# Tuning a minibinder against a putative phage head-tail adaptor

A tryptophan on a β-strand, with several arginines around it, marks this site on a putative phage head-tail adaptor from Sphingobium. The binder is an 81-residue helical miniprotein.

Target sequence, possibly one domain of the protein: MAFQPLRAGDLRTRIRIEVEGRVSNGQGGWTTAWSPVAVIWAKKVPLRGDEITRDSIQRAVSVTRFVIRHRSDVTAKHRIVEVKQVGEAYEVIGGPWNIRRIDDPYGRRDRLELDCEWQAGLG

Starting binder: SRELYIEQIKDQIAEAKTLFGKLRKAGKRNKRRFRRLKRRFRRLKREFRRLRKRPPSDAADDELDELANKIQALINKLRAQ

Structure prediction before any mutation:
Amino acid sequence: MAFQPLRAGDLRTRIRIEVEGRVSNGQGGWTTAWSPVAVIWAKKVPLRGDEITRDSIQRAVSVTRFVIRHRSDVTAKHRIVEVKQVGEAYEVIGGPWNIRRIDDPYGRRDRLELDCEWQAGLG
Amino acid sequence: SRELYIEQIKDQIAEAKTLFGKLRKAGKRNKRRFRRLKRRFRRLKREFRRLRKRPPSDAADDELDELANKIQALINKLRAQ
């Protein structure tokens, strides 16, 4: 419960934050693609789904919290994948997770907590 | 580990470089503010080079953590432009 400063050593998971875009096909149509916003380091904190709701059908919902350094360009329309560096590129090793809530829990502008749901059936 | 801190700051420096490039191509910024942020970025890069040469220690990790916070604040200011 006590405030703990966010330390670089706690950010051990490399993630890619992605935004869905509409890309013109050149002649009046559009395609969708996920484009990188950033590749950054995060603290990955798994949360149990059955701790979230008790007033309906009990259902396991996989919620993962990613804690990152504060930034102003992350929104709930973004998604997260976990990556590892392979040579000069990144290989996706986890996710995707949809961002459901973004919070600055102490108002200190030192971190963001991103509460995310795993897209079951994709992984 | 120390390698983890270095990788984090490298990622931040790369992001900052991209943001400066976008601002330059846009041509529409406060010239004084751009120069001020660029000078700060150069100082932070020099600090990174200095810290990379220090042997691992808790104090070195603290300085790297502080540097990462400073670079992130710069990134946030660049994105607000």

Binder helix 1 lies across that tryptophan, target W41, while helix 3 meets the target's loops around R7 and H70. All structures and outcomes here reflect how a computational model sees the interface, and none comes from an experiment. Each round mutates the current lead and is compared with it.

## The W41 strand and the flanking loops

Round 1, E7D + D11E, is predicted to be damaging. Binder E7 and D11 both form salt bridges with target R14; E7 also rests on W41, and D11 hydrogen-bonds to it. The variant has no reliable pose. Since both charges are preserved, side-chain length probably matters.

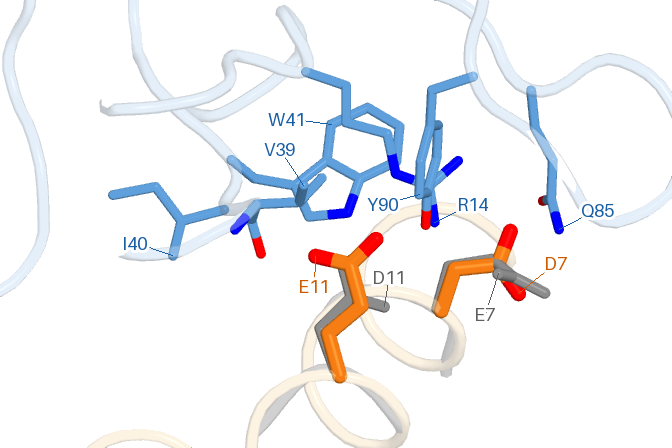
E7D and D11E overlaid on the earlier pose near target R14 and W41, with old side chains gray, new ones orange and target residues blue. These views use one predicted model apiece and draw its polar contacts as dashes; the discussion ignores those that don't recur across predictions.

In round 2, L4N + D65R is predicted to be damaging, and no dependable pose emerges. Binder L4 lies against target R12 and W41, a surface that may suit asparagine less well. Binder D65 contacts target R7 and the A8 backbone and pairs with R69, so an arginine here would face its own charge.

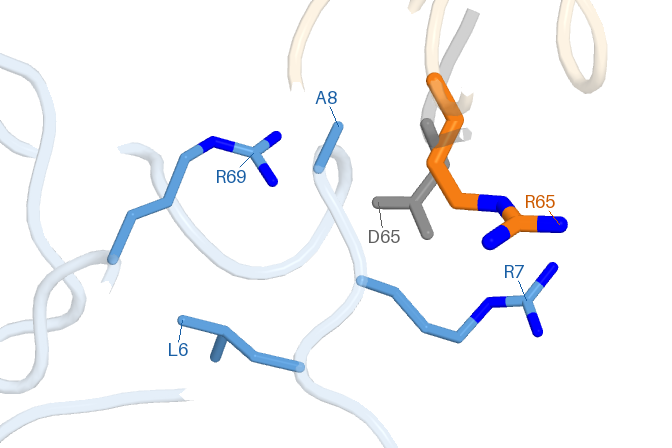
D65R with target L6, R7, A8 and R69.

Round 3 tests K28L + D65N, which is predicted to be advantageous. Binder loop position 28 has no lasting target contact either way. N65 keeps the contact with target R7 and the hydrogen bond to the A8 backbone, but gives up the R69 salt bridge. An amide, which can donate as well as accept hydrogen bonds, may suit this backbone, though K28L could contribute. Both mutations carry forward.

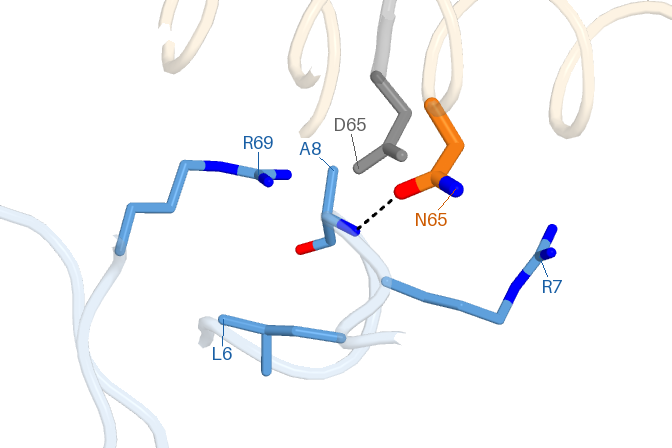
D65N beside target L6, R7, A8 and R69.

E7V + R79N, in round 4, is predicted to be strongly advantageous. Binder V7 loses the salt bridge to target R14 but still leans on W41, now with a nonpolar side chain. Binder R79 pairs with target D73 but sits near the positive R71; N79 hydrogen-bonds and nestles against D73 without that repulsion. Either change could explain the gain, which comes even as binder E15 moves near the like-charged D73. This becomes the current lead.

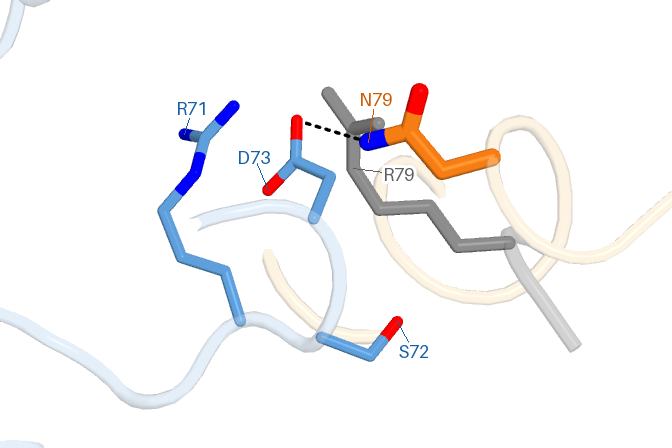
R79N with target R71, S72 and D73.

For round 5, D11Y + N79Y, the prediction is severely damaging. Tyrosine cannot reproduce binder D11's salt bridge with target R14, and may be too bulky where N79 meets target D73. The model cannot place the variant with confidence.

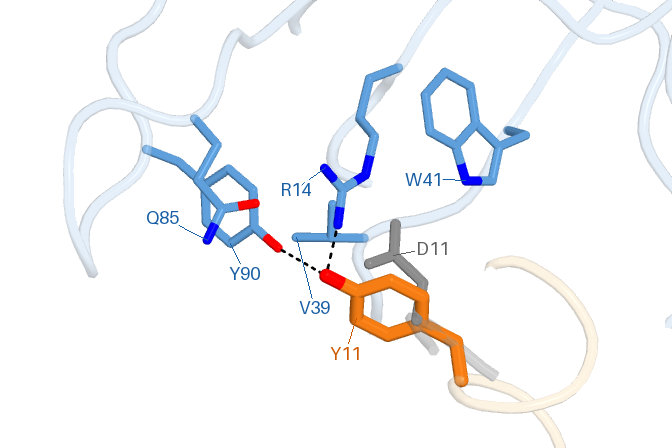
D11Y among target R14, V39 and W41.

## Helix 1 from target A8 to R71

Round 6 brings L4F + D11N, predicted to be highly damaging. Binder L4 fits against target G9, R12 and W41, where a ring needs more room. Asparagine at binder position 11 keeps aspartate's size but lacks its charge for target R14. The pose is too uncertain to show which matters.

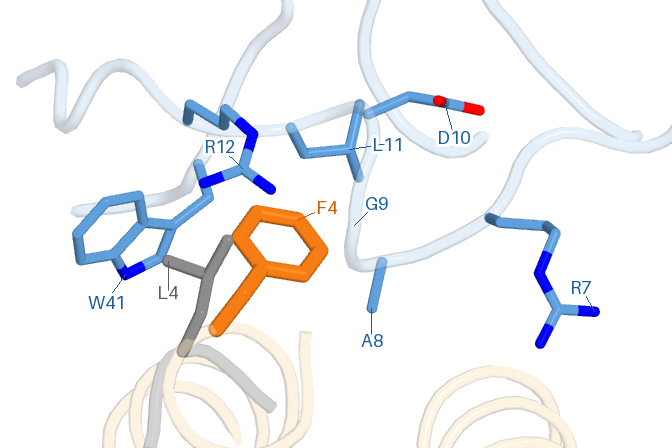
L4F overlaid on the earlier pose near target G9, R12 and W41.

Y5E + E15I is predicted to be very damaging in round 7. Binder E5 still touches target A8, as the tyrosine does. I15 only grazes target V39, and the salt bridge from E15 to R71 is gone, as is binder N79's packing against D73. That bridge may be worth more than relief from the nearby D73 charge.

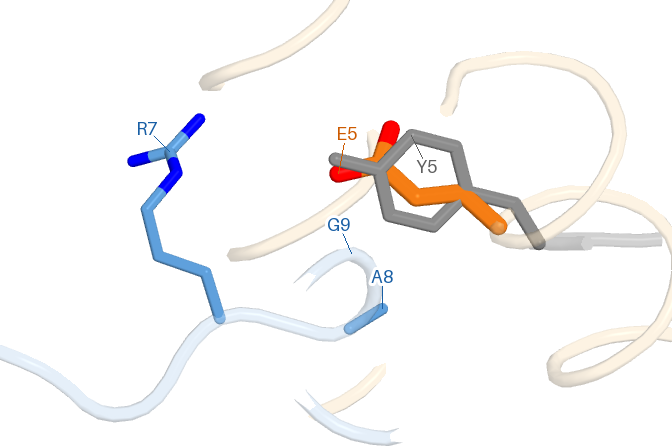
Y5E with target R7, A8 and G9.

In round 8, the model rates L4F + Y5I as strongly damaging. Binder F4 retains target R12 and W41 but loses G9, while I5 still meets A8. These small differences do not readily explain so large a drop. F4 can adopt a pose here, which casts some suspicion on D11N in round 6.

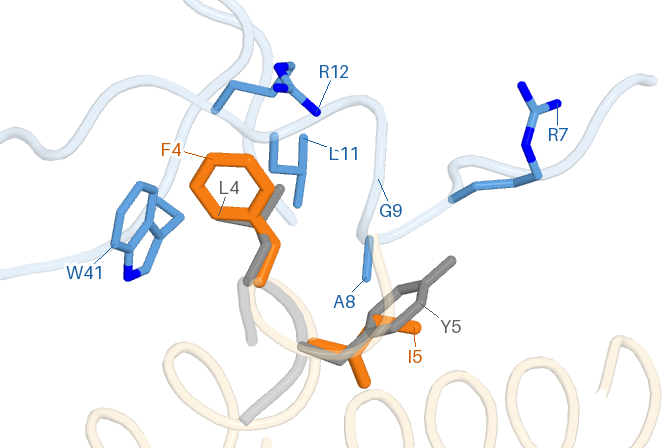
L4F and Y5I near target A8, G9, R12 and W41.

## Both helices along the target loops

Round 9, Q72I + N76G, is predicted to be severely damaging. Binder Q72 only brushes target R69, H70 and R71, and I72 settles against R69. Binder N76 hydrogen-bonds to the H70 backbone and rests on R71, whereas G76 holds neither contact. That loss, along with glycine's poor helix propensity, is a plausible cause.

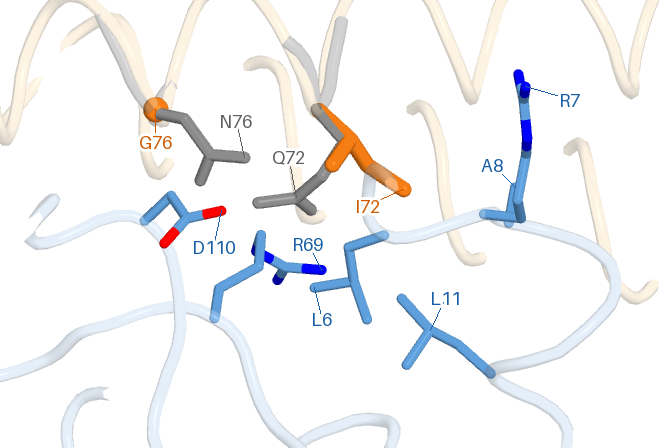
Q72I and N76G, with the old binder overlaid on the new pose, and target R7, A8 and R69.

A heavily damaging result is predicted for Q8L + A68Y in round 10, with no trustworthy pose. Binder Q8 hydrogen-bonds to the backbone of target A8 and L11 while lying against A8 and W41. Leucine's side chain cannot make such bonds. Binder A68 just reaches target R69, where tyrosine may not fit.

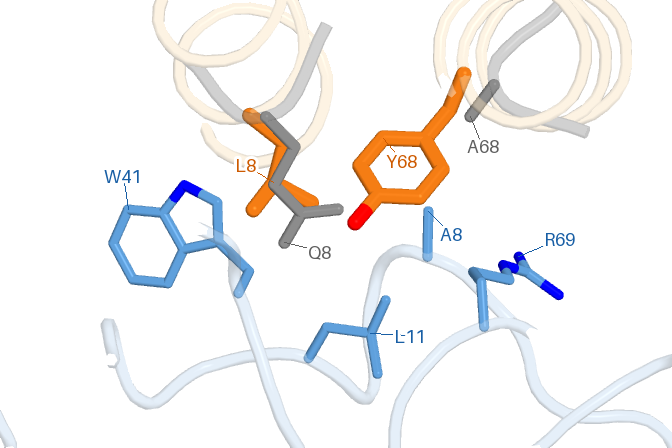
Q8L and A68Y with target A8, L11, W41 and R69.

Round 11 pairs E15D + N65Q and is predicted to be very damaging. A shorter acid at binder position 15 may fall short of target R71. Binder N65, which in the current lead hydrogen-bonds to target R69 as well as the A8 backbone, becomes a longer amide that may overshoot. The binder's placement is unresolved.

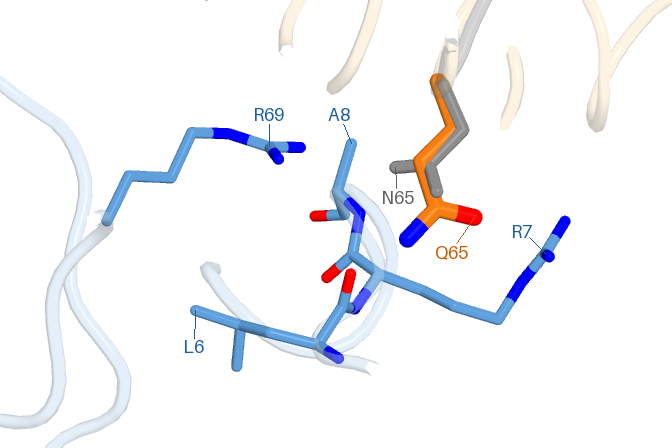
N65Q overlaid on the earlier pose near target R7, A8 and R69.

## Target R14, R69 and R71

Y5F + D11H, round 12, comes out as strongly damaging in the prediction, without a settled pose. Phenylalanine keeps the ring that binder Y5 lays on target A8, but drops the hydroxyl. Histidine at binder position 11 removes the negative charge facing target R14, the more obvious chemical loss.

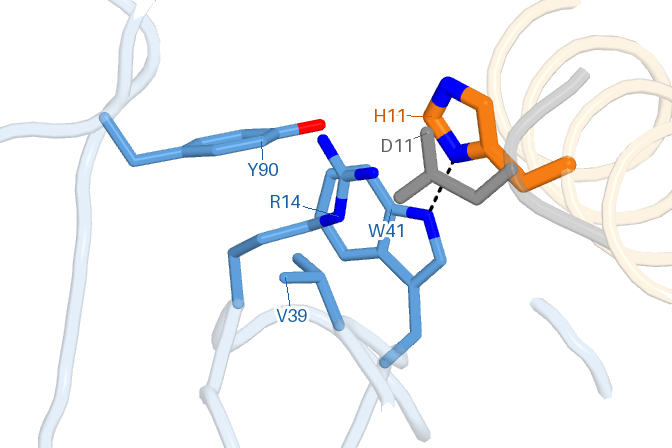
D11H beside target R14, V39 and W41.

In round 13, D11E + E15D is predicted to be highly damaging. The binder's acids trade lengths, growing opposite target R14 and shrinking opposite R71, and no credible pose remains. With composition unchanged, the result suggests that carboxylate placement matters beyond net charge.

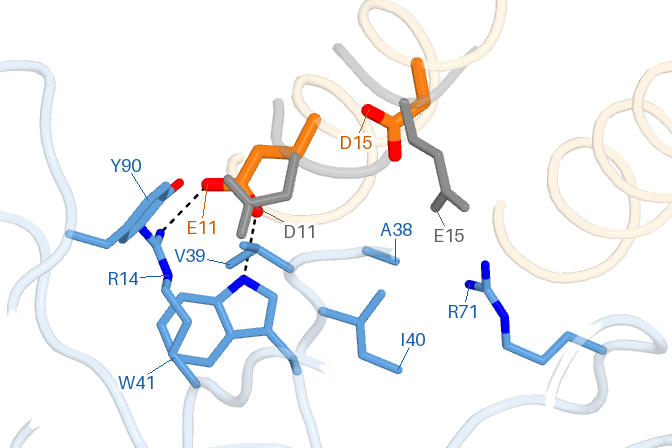
D11E and E15D with target R14, W41 and R71.

Round 14 tries Q8S + N76K, also predicted to be severely damaging. Serine is probably too short to reach the target A8 and L11 backbone as binder Q8 does. Lysine replaces the binder amide that holds the target H70 backbone, and would bring positive charge toward R71. The docking is unreliable.

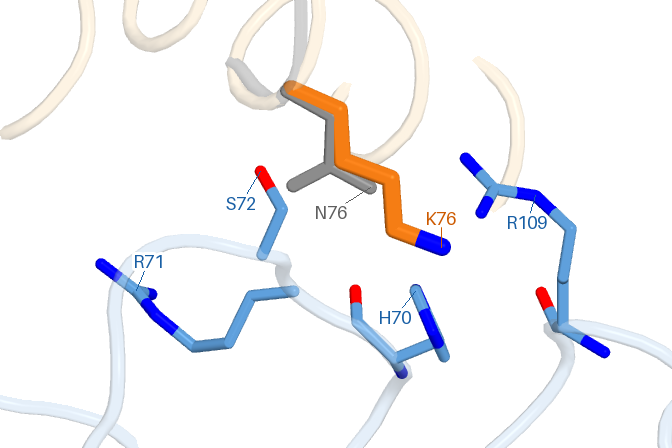
N76K overlaid on the earlier pose near target H70, R71 and S72.

The prediction for D61E + A68Y in round 15 is strongly damaging, again with an uncertain pose. Binder D61 and A68 only skim target R7 and R69, respectively, so lost contacts explain little. A68Y also appears in round 10, making crowding a reasonable guess, though it is never tested alone.

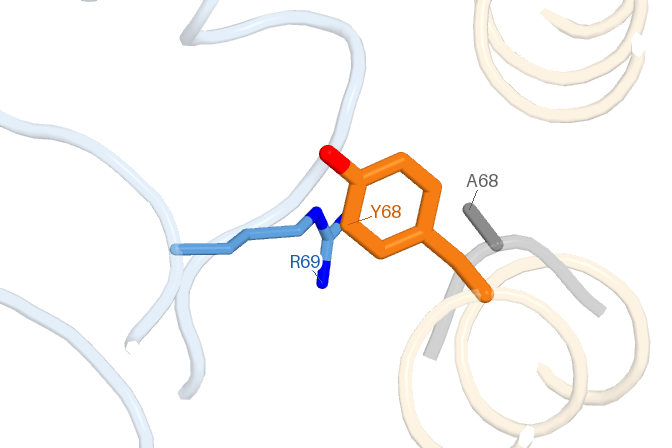
A68Y next to target R69.

D11G + N76D is predicted to be very damaging in round 16, and yields no firm pose. Glycine strips away the binder side chain that holds target R14 and W41. Aspartate at binder position 76 might attract target R71, but ordinarily cannot donate a hydrogen bond, which the H70 backbone may require.

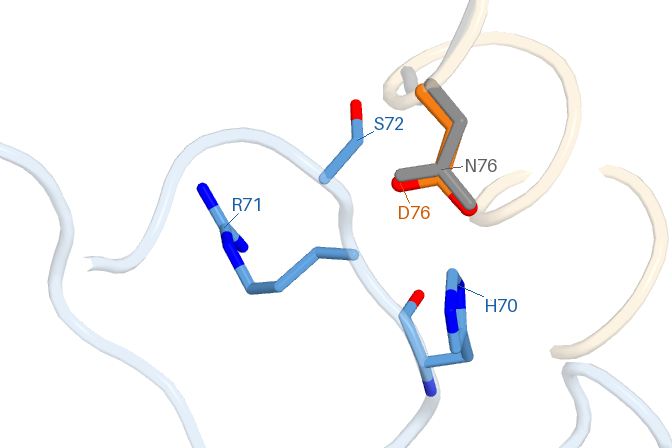
N76D overlaid on the earlier pose with target H70, R71 and S72.

## The binder helices and the target's N-terminal segment

Round 17, I9P + D58E, is predicted to be strongly advantageous. Neither binder position holds a steady target contact before or after. Elsewhere, binder Y5 gains a hydrogen bond to the target G9 backbone, and binder Q8 gains one to R69. Proline usually disrupts helices and might subtly reposition helix 1 here, but the contacts do not establish a cause. The variant becomes the current lead.

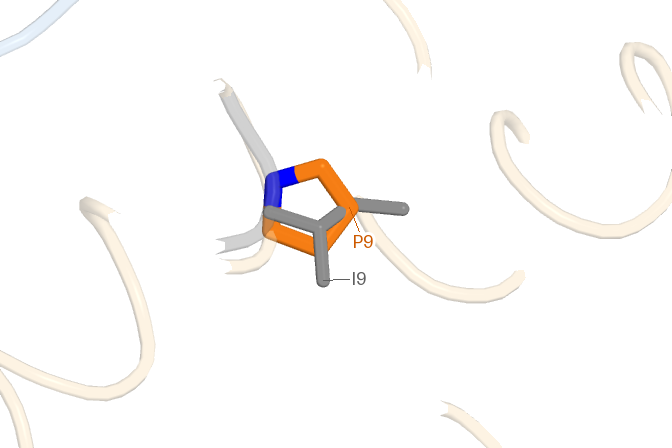
I9P, with no target residue close enough to be drawn.

In round 18, E15H + N65E is predicted to be severely damaging, leaving no convincing pose. Histidine removes the acid that binder position 15 offers target R71. Binder N65 now hydrogen-bonds to target R69 and the backbone of L6 and A8, an arrangement that a longer side chain with no donor is unlikely to preserve.

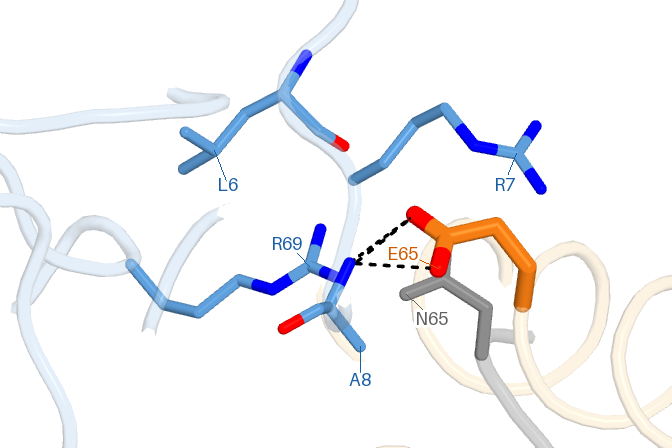
N65E with target L6, R7, A8 and R69.

## The whole interface

The best design comes from round 17 and carries E7V + I9P + K28L + D58E + D65N + R79N. Its interface is modelled with confidence, and it is predicted to be far better than the starting binder.

Final binder: SRELYIVQPKDQIAEAKTLFGKLRKAGLRNKRRFRRLKRRFRRLKREFRRLRKRPPSEAADDELNELANKIQALINKLNAQ

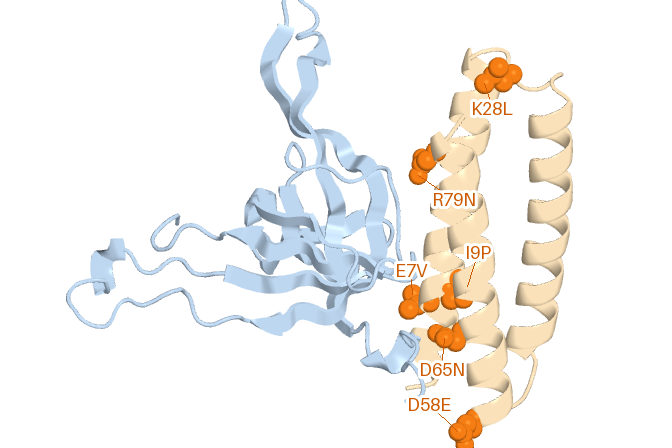
The final complex, with target pale blue, binder pale orange and side chains that differ from the start as orange spheres.

Because mutations come in pairs, preferences at single positions remain inferences. On helix 1, the predictions favor modest nonpolar side chains, binder L4 and V7, against target W41, with Y5 covering target R7 to G9 and Q8 bonding to the A8 and L11 backbone. They also favor acids of particular lengths: binder D11 for target R14 and W41, and E15 for R71.

On helix 3, the favored design keeps binder D62 paired with target R7 and otherwise relies on neutral amides. Binder N65 and N76 hold target loop backbone, N69 and Q72 meet R69, and N79 meets D73. Not every salt bridge is needed, since those from binder positions 7 and 79 disappear as the prediction improves.

The predictions argue against replacing binder D11, E15, Q8 or N76, lengthening the side chain at position 65, adding aromatic bulk at 4 or 68, and pointing positive charges at the target's arginines.